The target is a WAC domain-containing protein from Bdellovibrionota, and the sequence used here may be a single domain of it.

Target sequence: MNEFIDKIIKTLETNGFPGKKVSLPTEKMYEAADNRGLSFNKVMETMKADHNIESIVESEKIVFSKQDNQQFNEDMFQKAQEMMANMDPAELQKVQETIMNMSDEEREELMKKGRDMGLL

The site is largely helical and rich in methionine and other nonpolar residues. The starting design, a 79-residue minibinder, meets it mainly through its third and fourth helices.

Starting design: SNSDLLENFSVKETEKIISRLKKAAKKIKSPSHRKIALDQVSLFEIALAEFKQDPTQETVQTALEHKDNAVYYVVLLSQ

Folding the sequences together gives this model.
């Protein structure tokens, strides 16, 4: 784990980190972790916890930074609150009650239908 | 079990699921049901964005819960 993280950090520094954000290819990073028997999701968790390095995972790239992303998280939380406040409460309550009253078996049936519909 | 969730989670596959859920939700004929389903897919999108910003056991579990919820709403309201 630590040896791999150290290599990542050195690669980031070679490209100007932490003075600027640095991006690395998503697929290659996951592949490099897999080749070492590591989970890259856990690697990112450890980089944040131990090195204060944050990562934004996109489809084609992972963007690394040392800045606090608290403002972005606050904006997303506020967006979620606005969406919930704008939902039709009467009709939403009816649908929520239907889903809440479903058994585990009924929930599994919906999941199976979702797979059959090609959604999963 | 929770460490297995974080280890096996794929952002790329989850984004494909969101795209499929949006397409299916847009086909719901009832305007109110369509809005409810699309709003649940948007909450799932927000949960994925939170994971992408902070990949932890808590954020992956939340994203997976919102995935299941979005599927329940889209499938139920598509019937």
């Amino acid at each position: 784990m630590n040896e791999f993280i150290d290599k990542i950090i050195k690669t980031l520094e070679t490209n100007g980190f932490p003075g600027k954000k640095v991006s690395l290819p998503t697929e290659k990073m996951y592949e490099a972790a897999d080749n070492r028997g590591l989970s890259f999701n856990k690697v990112m968790e450890t980089m944040k916890a131990d090195h204060n390095i944050e990562s934004i995972v996109e489809s084609e790239k992972i963007v690394f930074s040392k800045q606090d992303n608290q403002q972005f998280n606050e904006d997303m939380f506020q967006k979620a609150q606005e969406m919930m406040a704008n939902m039709d409460p009467a009709e939403l309550q009816k649908v929520q009650e239907t889903i809440m009253n479903m058994s585990d078996e009924e929930r599994e049936e919906l999941m199976k239908k979702g797979r059959d519909m090609g959604l999963l | 079990s929770n460490s297995d969730l974080l280890e096996n989670f794929s952002v790329k596959e989850t984004e494909k699921i969101i795209s499929r859920l949006k397409k299916a939700a847009k086909k719901i004929k009832s305007p109110s049901h369509r809005k409810i389903a699309l709003d649940q897919v948007s909450l799932f999108e927000i949960a994925l964005a939170e994971f992408k910003q902070d990949p932890t056991q808590e954020t992956v579990q939340t994203a997976l819960e919102h995935k299941d919820n979005a599927v329940y709403y889209v499938v139920l309201l598509s019937q």

All structures here are computed, and the effect of each replacement is inferred from the predicted interface rather than measured.

## Step 1: position 6

The binder changes from L to Q at position 6, in helix 1, where leucine touches target N41 and K42 and makes a backbone hydrogen bond to N41. Predicted affinity is about the same, so the starting design stays. Q6 has no stable partner, suggesting that these contacts contribute little.

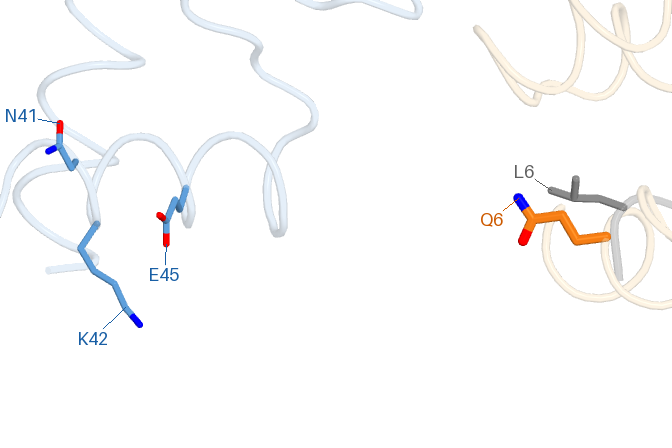
L to Q at position 6, with the old side chain gray, the new one orange, and target N41, K42 and E45 blue. Throughout, dashed lines are the polar contacts of just the one model drawn; the text goes by what most predictions agree on, which may be fewer bonds.

## Step 2: position 42

In helix 3, S to Q at position 42 lengthens a side chain resting on target M83. Computed binding is essentially unchanged, and serine stays. Q42 still meets M83, as binder D39 now does too, but a polar amide probably offers methionine little.

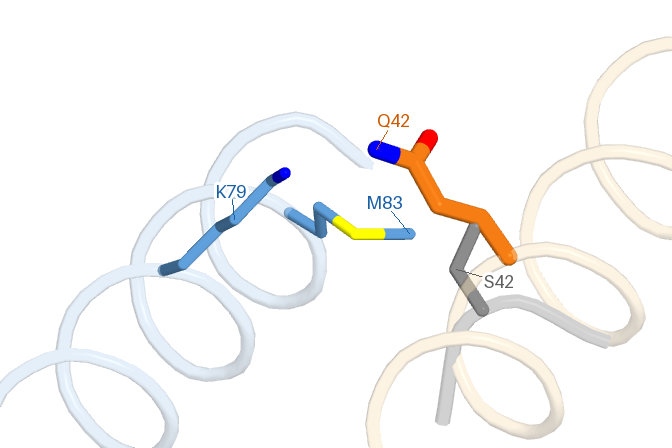
S to Q at position 42, beside target K79 and M83.

## Step 3: position 20

R to L at position 20 replaces a helix 2 arginine lying against target L119. The variant is much less likely to bind, by the model, and is dropped. It has no reliable placement on the target. Leucine would seem to suit a leucine neighbor, so this contact does not explain the loss.

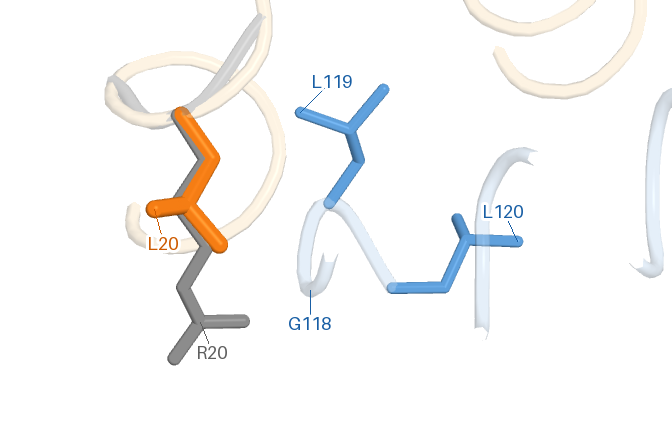
R to L at position 20, overlaid on the earlier pose, near target G118, L119 and L120.

## Step 4: positions 46, 68 and 76

This step combines I to L at position 46, D to E at position 68 and L to A at position 76. On the target, I46 touches M76, K79 and A80, while the helix 4 residues meet M111 (from D68) and T98 and I99 (from L76).

The variant ranks far worse and is discarded. Binder L46 trades target M76 for M83, E68 keeps M111, and A76 only grazes I99 and L110. Lost bulk at position 76 is a plausible cause, though it is not tested alone.

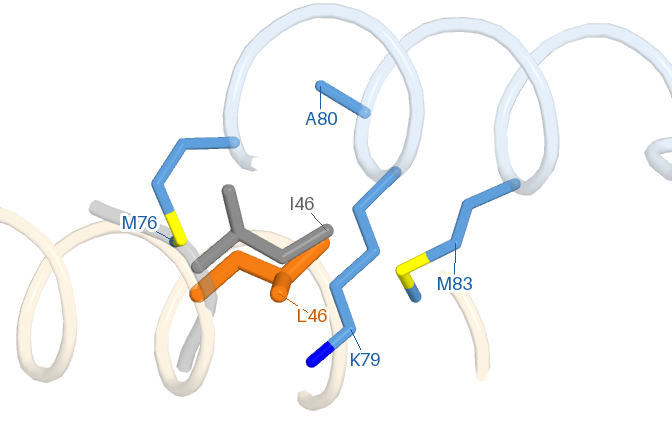
I to L at position 46, with target M76, K79, A80 and M83.

## Step 5: position 54

D to N at position 54 removes the charge from a loop residue that just brushes target K48. Predicted affinity holds about level, and the starting design remains the best design so far. N54 makes no lasting contact, so the position appears peripheral.

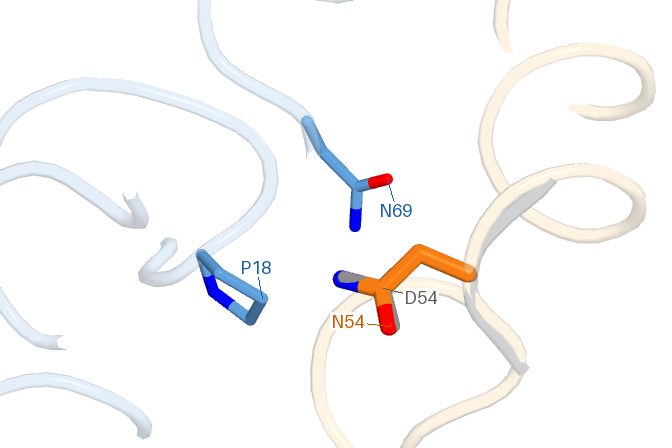
D to N at position 54, with the old binder overlaid on the new pose and target P18 and N69 shown.

## Step 6: positions 3, 20 and 77

The replacements are S to F at position 3, R to Y at position 20 and L to D at position 77. Binder S3 grazes target K42, R20 meets L119, and L77, in helix 4, rests on V95.

Computed binding goes down sharply, and none is kept. The model finds no dependable arrangement. A carboxylate against valine could be costly, as could losing R20 again.

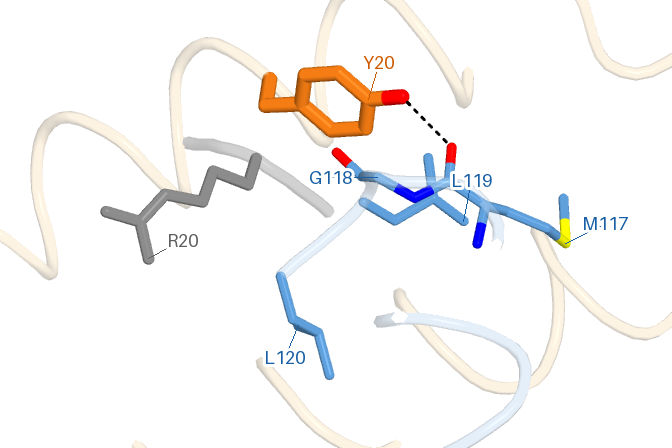
R to Y at position 20, near target M117, G118, L119 and L120.

## Step 7: positions 20, 72 and 73

R to E at position 20 accompanies Y to A at position 72 and Y to M at position 73. Binder R20 touches target L119. In helix 4, Y72 lies against target I99, R107, L110 and M111, and Y73 against V95 and I99.

This is expected to be a much weaker binder and is set aside. Its placement is uncertain. Removing the broadly packed Y72 ring may matter, but cannot be separated from the charge reversal or the other replacement.

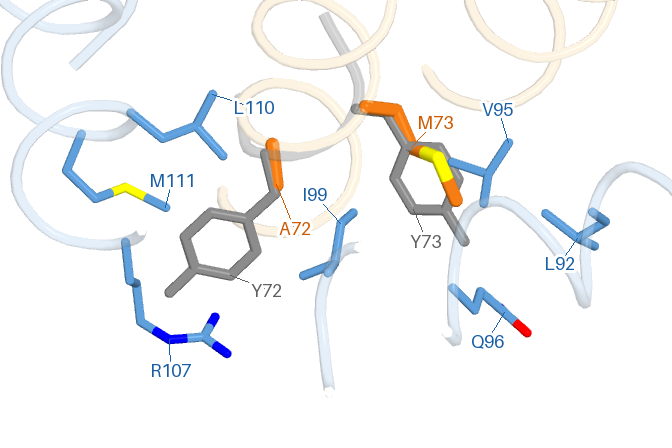
Y to A at position 72 and Y to M at position 73, facing target V95, I99, R107, L110 and M111.

## Step 8: positions 42, 49 and 76

This step makes S to M at position 42, A to F at position 49 and L to Y at position 76. Binder S42 touches target M83, A49 in helix 3 scarcely reaches F72 and M76, and L76 meets T98 and I99.

Predicted affinity is higher, making this the best design so far, and all three carry forward. M42 lies on target K79 and A80, and F49 on target N69, F72 and N73. Y76 keeps the leucine's partners and adds target M102 and L110. Elsewhere, binder I36 gains target M87 and V95, while binder Q53 loses F72. Larger side chains probably cover the nonpolar surface more fully, though their individual contributions are unknown.

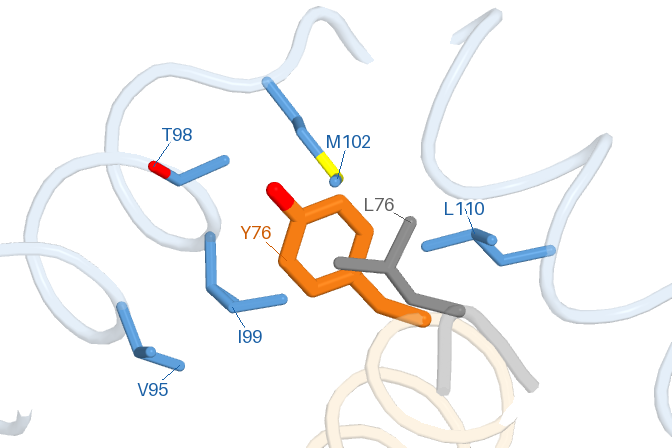
L to Y at position 76, among target V95, T98, I99, M102 and L110.

## Step 9: positions 24, 36 and 45

A to W at position 24, in helix 2, joins I to L at position 36 and E to Y at position 45, both in helix 3. Binder A24 contacts target L119, I36 contacts M87, L92 and V95, and E45 contacts M76.

The combination ranks far worse and is dropped. No trustworthy complex emerges. Tryptophan may not fit in an alanine's space, though either helix 3 replacement could also disturb packing.

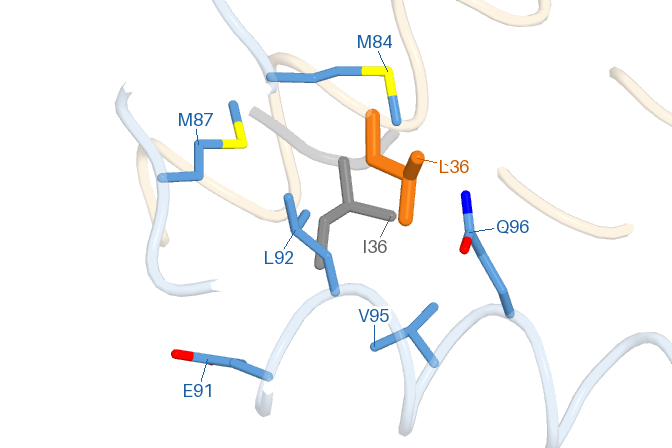
I to L at position 36, with target M87, E91, L92 and V95.

## Step 10: position 46

I to K at position 46 puts a charge where isoleucine now touches target M76 and F77. By the model, the variant is about equally likely to bind, so isoleucine stays. The pose shifts, K46 retains F77, and binder Y73 gains target Q96. Lysine's hydrocarbon stem may partly stand in for isoleucine.

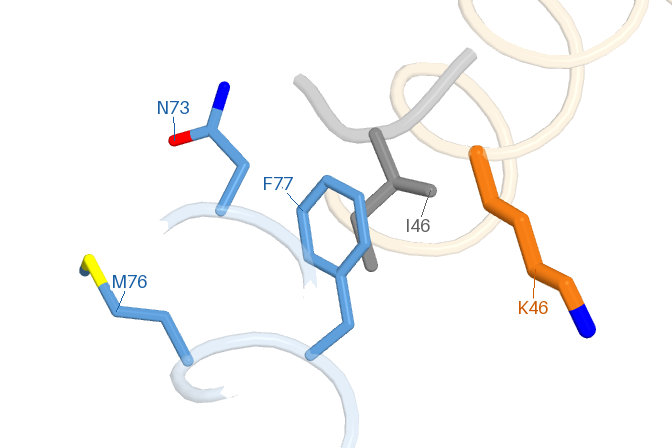
I to K at position 46, beside target N73, M76 and F77.

## Step 11: positions 24, 49 and 75

The replacements are A to K at position 24, F to K at position 49 and V to T at position 75. Binder A24 meets target L119, F49 covers N69, F72 and N73, and V75 in helix 4 touches L110, K113 and M117.

Predicted affinity is much lower, and nothing carries forward. K24 and T75 keep their partners, with T75 adding target G114, but K49 has no consistent contact and binder I36 loses target M87. Losing the ring is a likely contributor, although the other positions also become more polar.

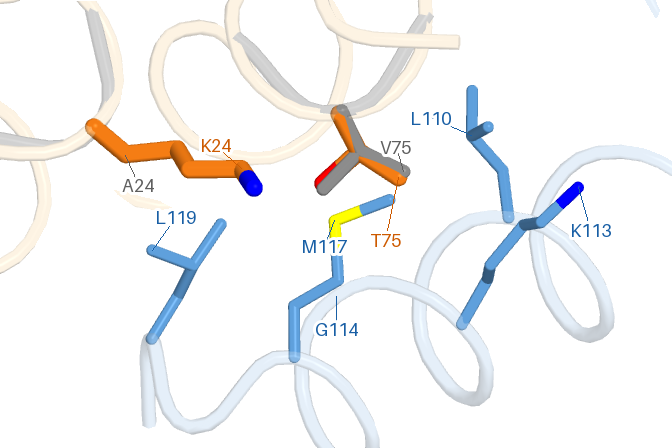
V to T at position 75 and A to K at position 24, with the old binder overlaid on the new pose near target L110, K113, G114, M117 and L119.

## Step 12: positions 50, 68 and 77

E to D at position 50 comes with D to Q at position 68 and L to E at position 77. Binder E50, in helix 3, skims target N73, while D68 touches M111 and L77 touches V95.

Computed binding goes down steeply, so the best design so far stands. The pose is unresolved. As in step 6, an acid replaces L77, hinting that charge suits this nonpolar patch poorly, though neither step isolates it.

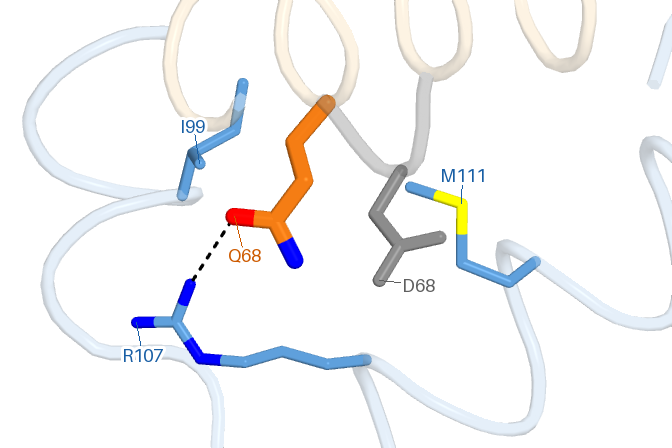
D to Q at position 68, near target I99, R107 and M111.

## Step 13: positions 36, 46 and 75

This step makes I to W at position 36, I to Y at position 46 and V to W at position 75. Binder I36 sits against target M87, L92 and V95, I46 against M76 and F77, and V75 against L110, K113 and M117.

The model makes this variant far less likely to bind, and it is discarded. It cannot be placed with confidence. The rings may overcrowd places that compact, branched side chains already fill.

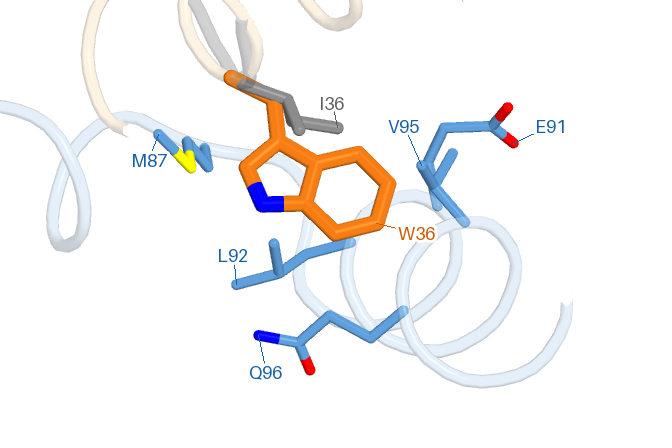
I to W at position 36, overlaid on the earlier pose, among target M87, E91, L92, V95 and Q96.

## Step 14: position 49

F to Y at position 49 adds a hydroxyl to the ring touching target N69, F72 and N73. Predicted affinity is lower, so phenylalanine stays. Y49 keeps F72 and N73 and hydrogen-bonds to the N69 backbone, while binder K35 bonds to the backbone of target M83. The new bonds may not repay the cost of stripping water from the hydroxyl.

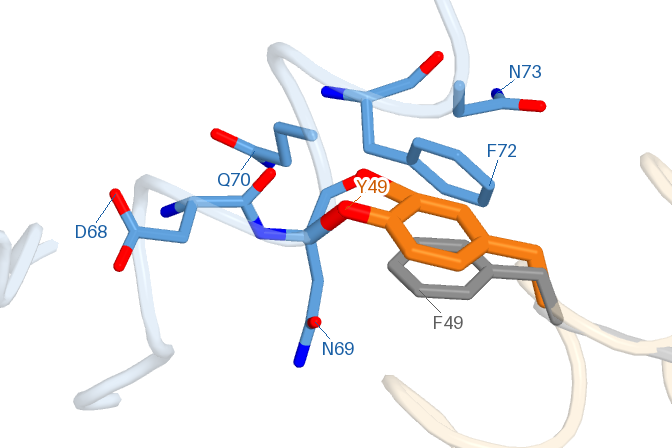
F to Y at position 49, beside target N69, F72 and N73.

## Step 15: position 39

D to F at position 39 replaces a helix 3 aspartate lying against target M84 and M87. Computed binding goes up, and this becomes the best design so far. F39 keeps both methionines and adds target A80 and M83, while binder Y73 gains target Q96. Flexible methionine side chains pack well around aromatic rings, so this patch probably suits phenylalanine better than a carboxylate.

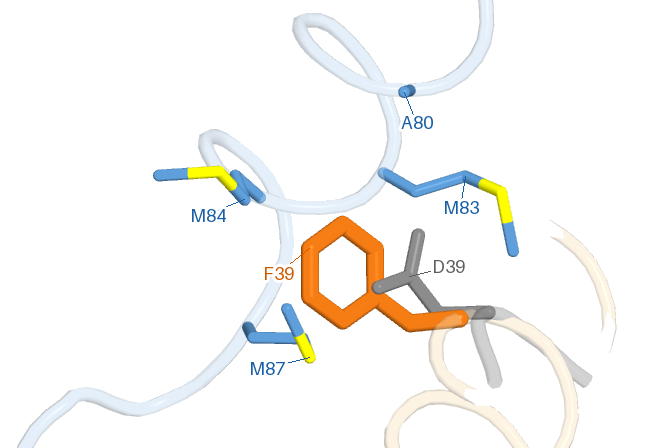
D to F at position 39, among target A80, M83, M84 and M87.

## Step 16: positions 52, 55 and 74

The replacements are K to T at position 52, P to W at position 55 and V to E at position 74. Binder K52 in helix 3 and P55 in the following loop have no stable target partner, and V74 in helix 4 only brushes target L119.

The variant is expected to be a far weaker binder and is not kept. It has no reliable pose, and the sparse original contacts do not explain why. Losing the proline or charging position 74 might unsettle the binder's own fold.

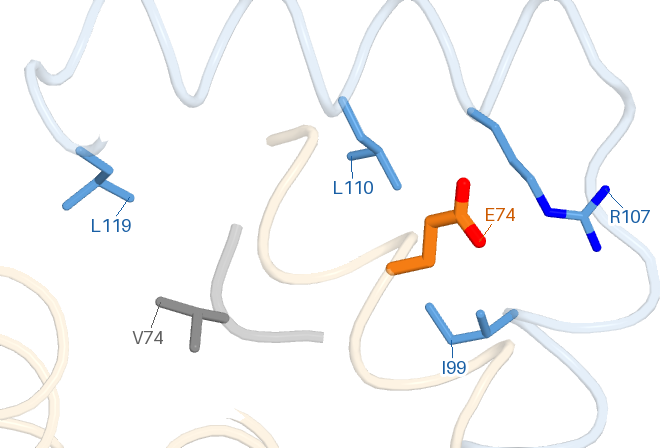
V to E at position 74, overlaid on the earlier pose, with target I99, R107, L110 and L119.

## The resulting design

The best design overall comes from step 15 and ranks far better than the start, with a confidently predicted interface. It carries D to F at position 39, S to M at position 42, A to F at position 49 and L to Y at position 76.

Final design: SNSDLLENFSVKETEKIISRLKKAAKKIKSPSHRKIALFQVMLFEIALFEFKQDPTQETVQTALEHKDNAVYYVVYLSQ

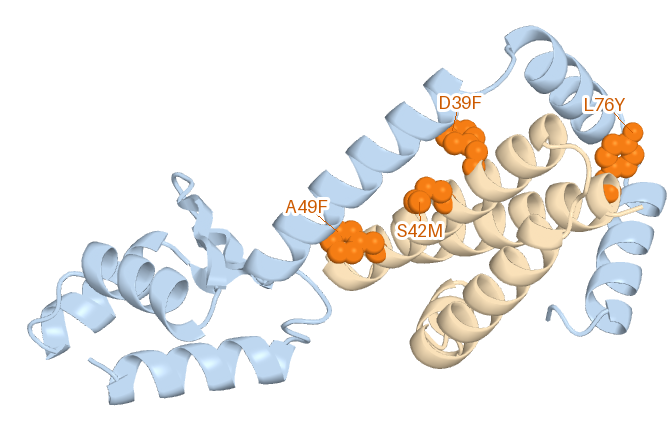
The final complex, with the target pale blue, the binder pale orange and side chains that differ from the start as orange spheres.

The predictions favor broad nonpolar coverage from binder helices 3 and 4. In helix 3, that means phenylalanine at position 39 against target M83, M84 and M87, and phenylalanine rather than tyrosine at position 49 against target F72. Binder M42 and Y76 are favored as part of a group with F49. Combined replacements also suggest, less directly, keeping aromatics at binder positions 72 and 73, compact branched side chains at 36 and 75, and leucine at 77. Arginine is preferred at position 20, beside target L119, while positions 6, 46 and 54 tolerate the single replacements tried.

The predictions argue against replacing binder R20 or adding a hydroxyl at position 49. More tentatively, they disfavor acids at 74 and 77, alanine at 72 and 76, lysine at 49, and tryptophan at 24, 36 and 75.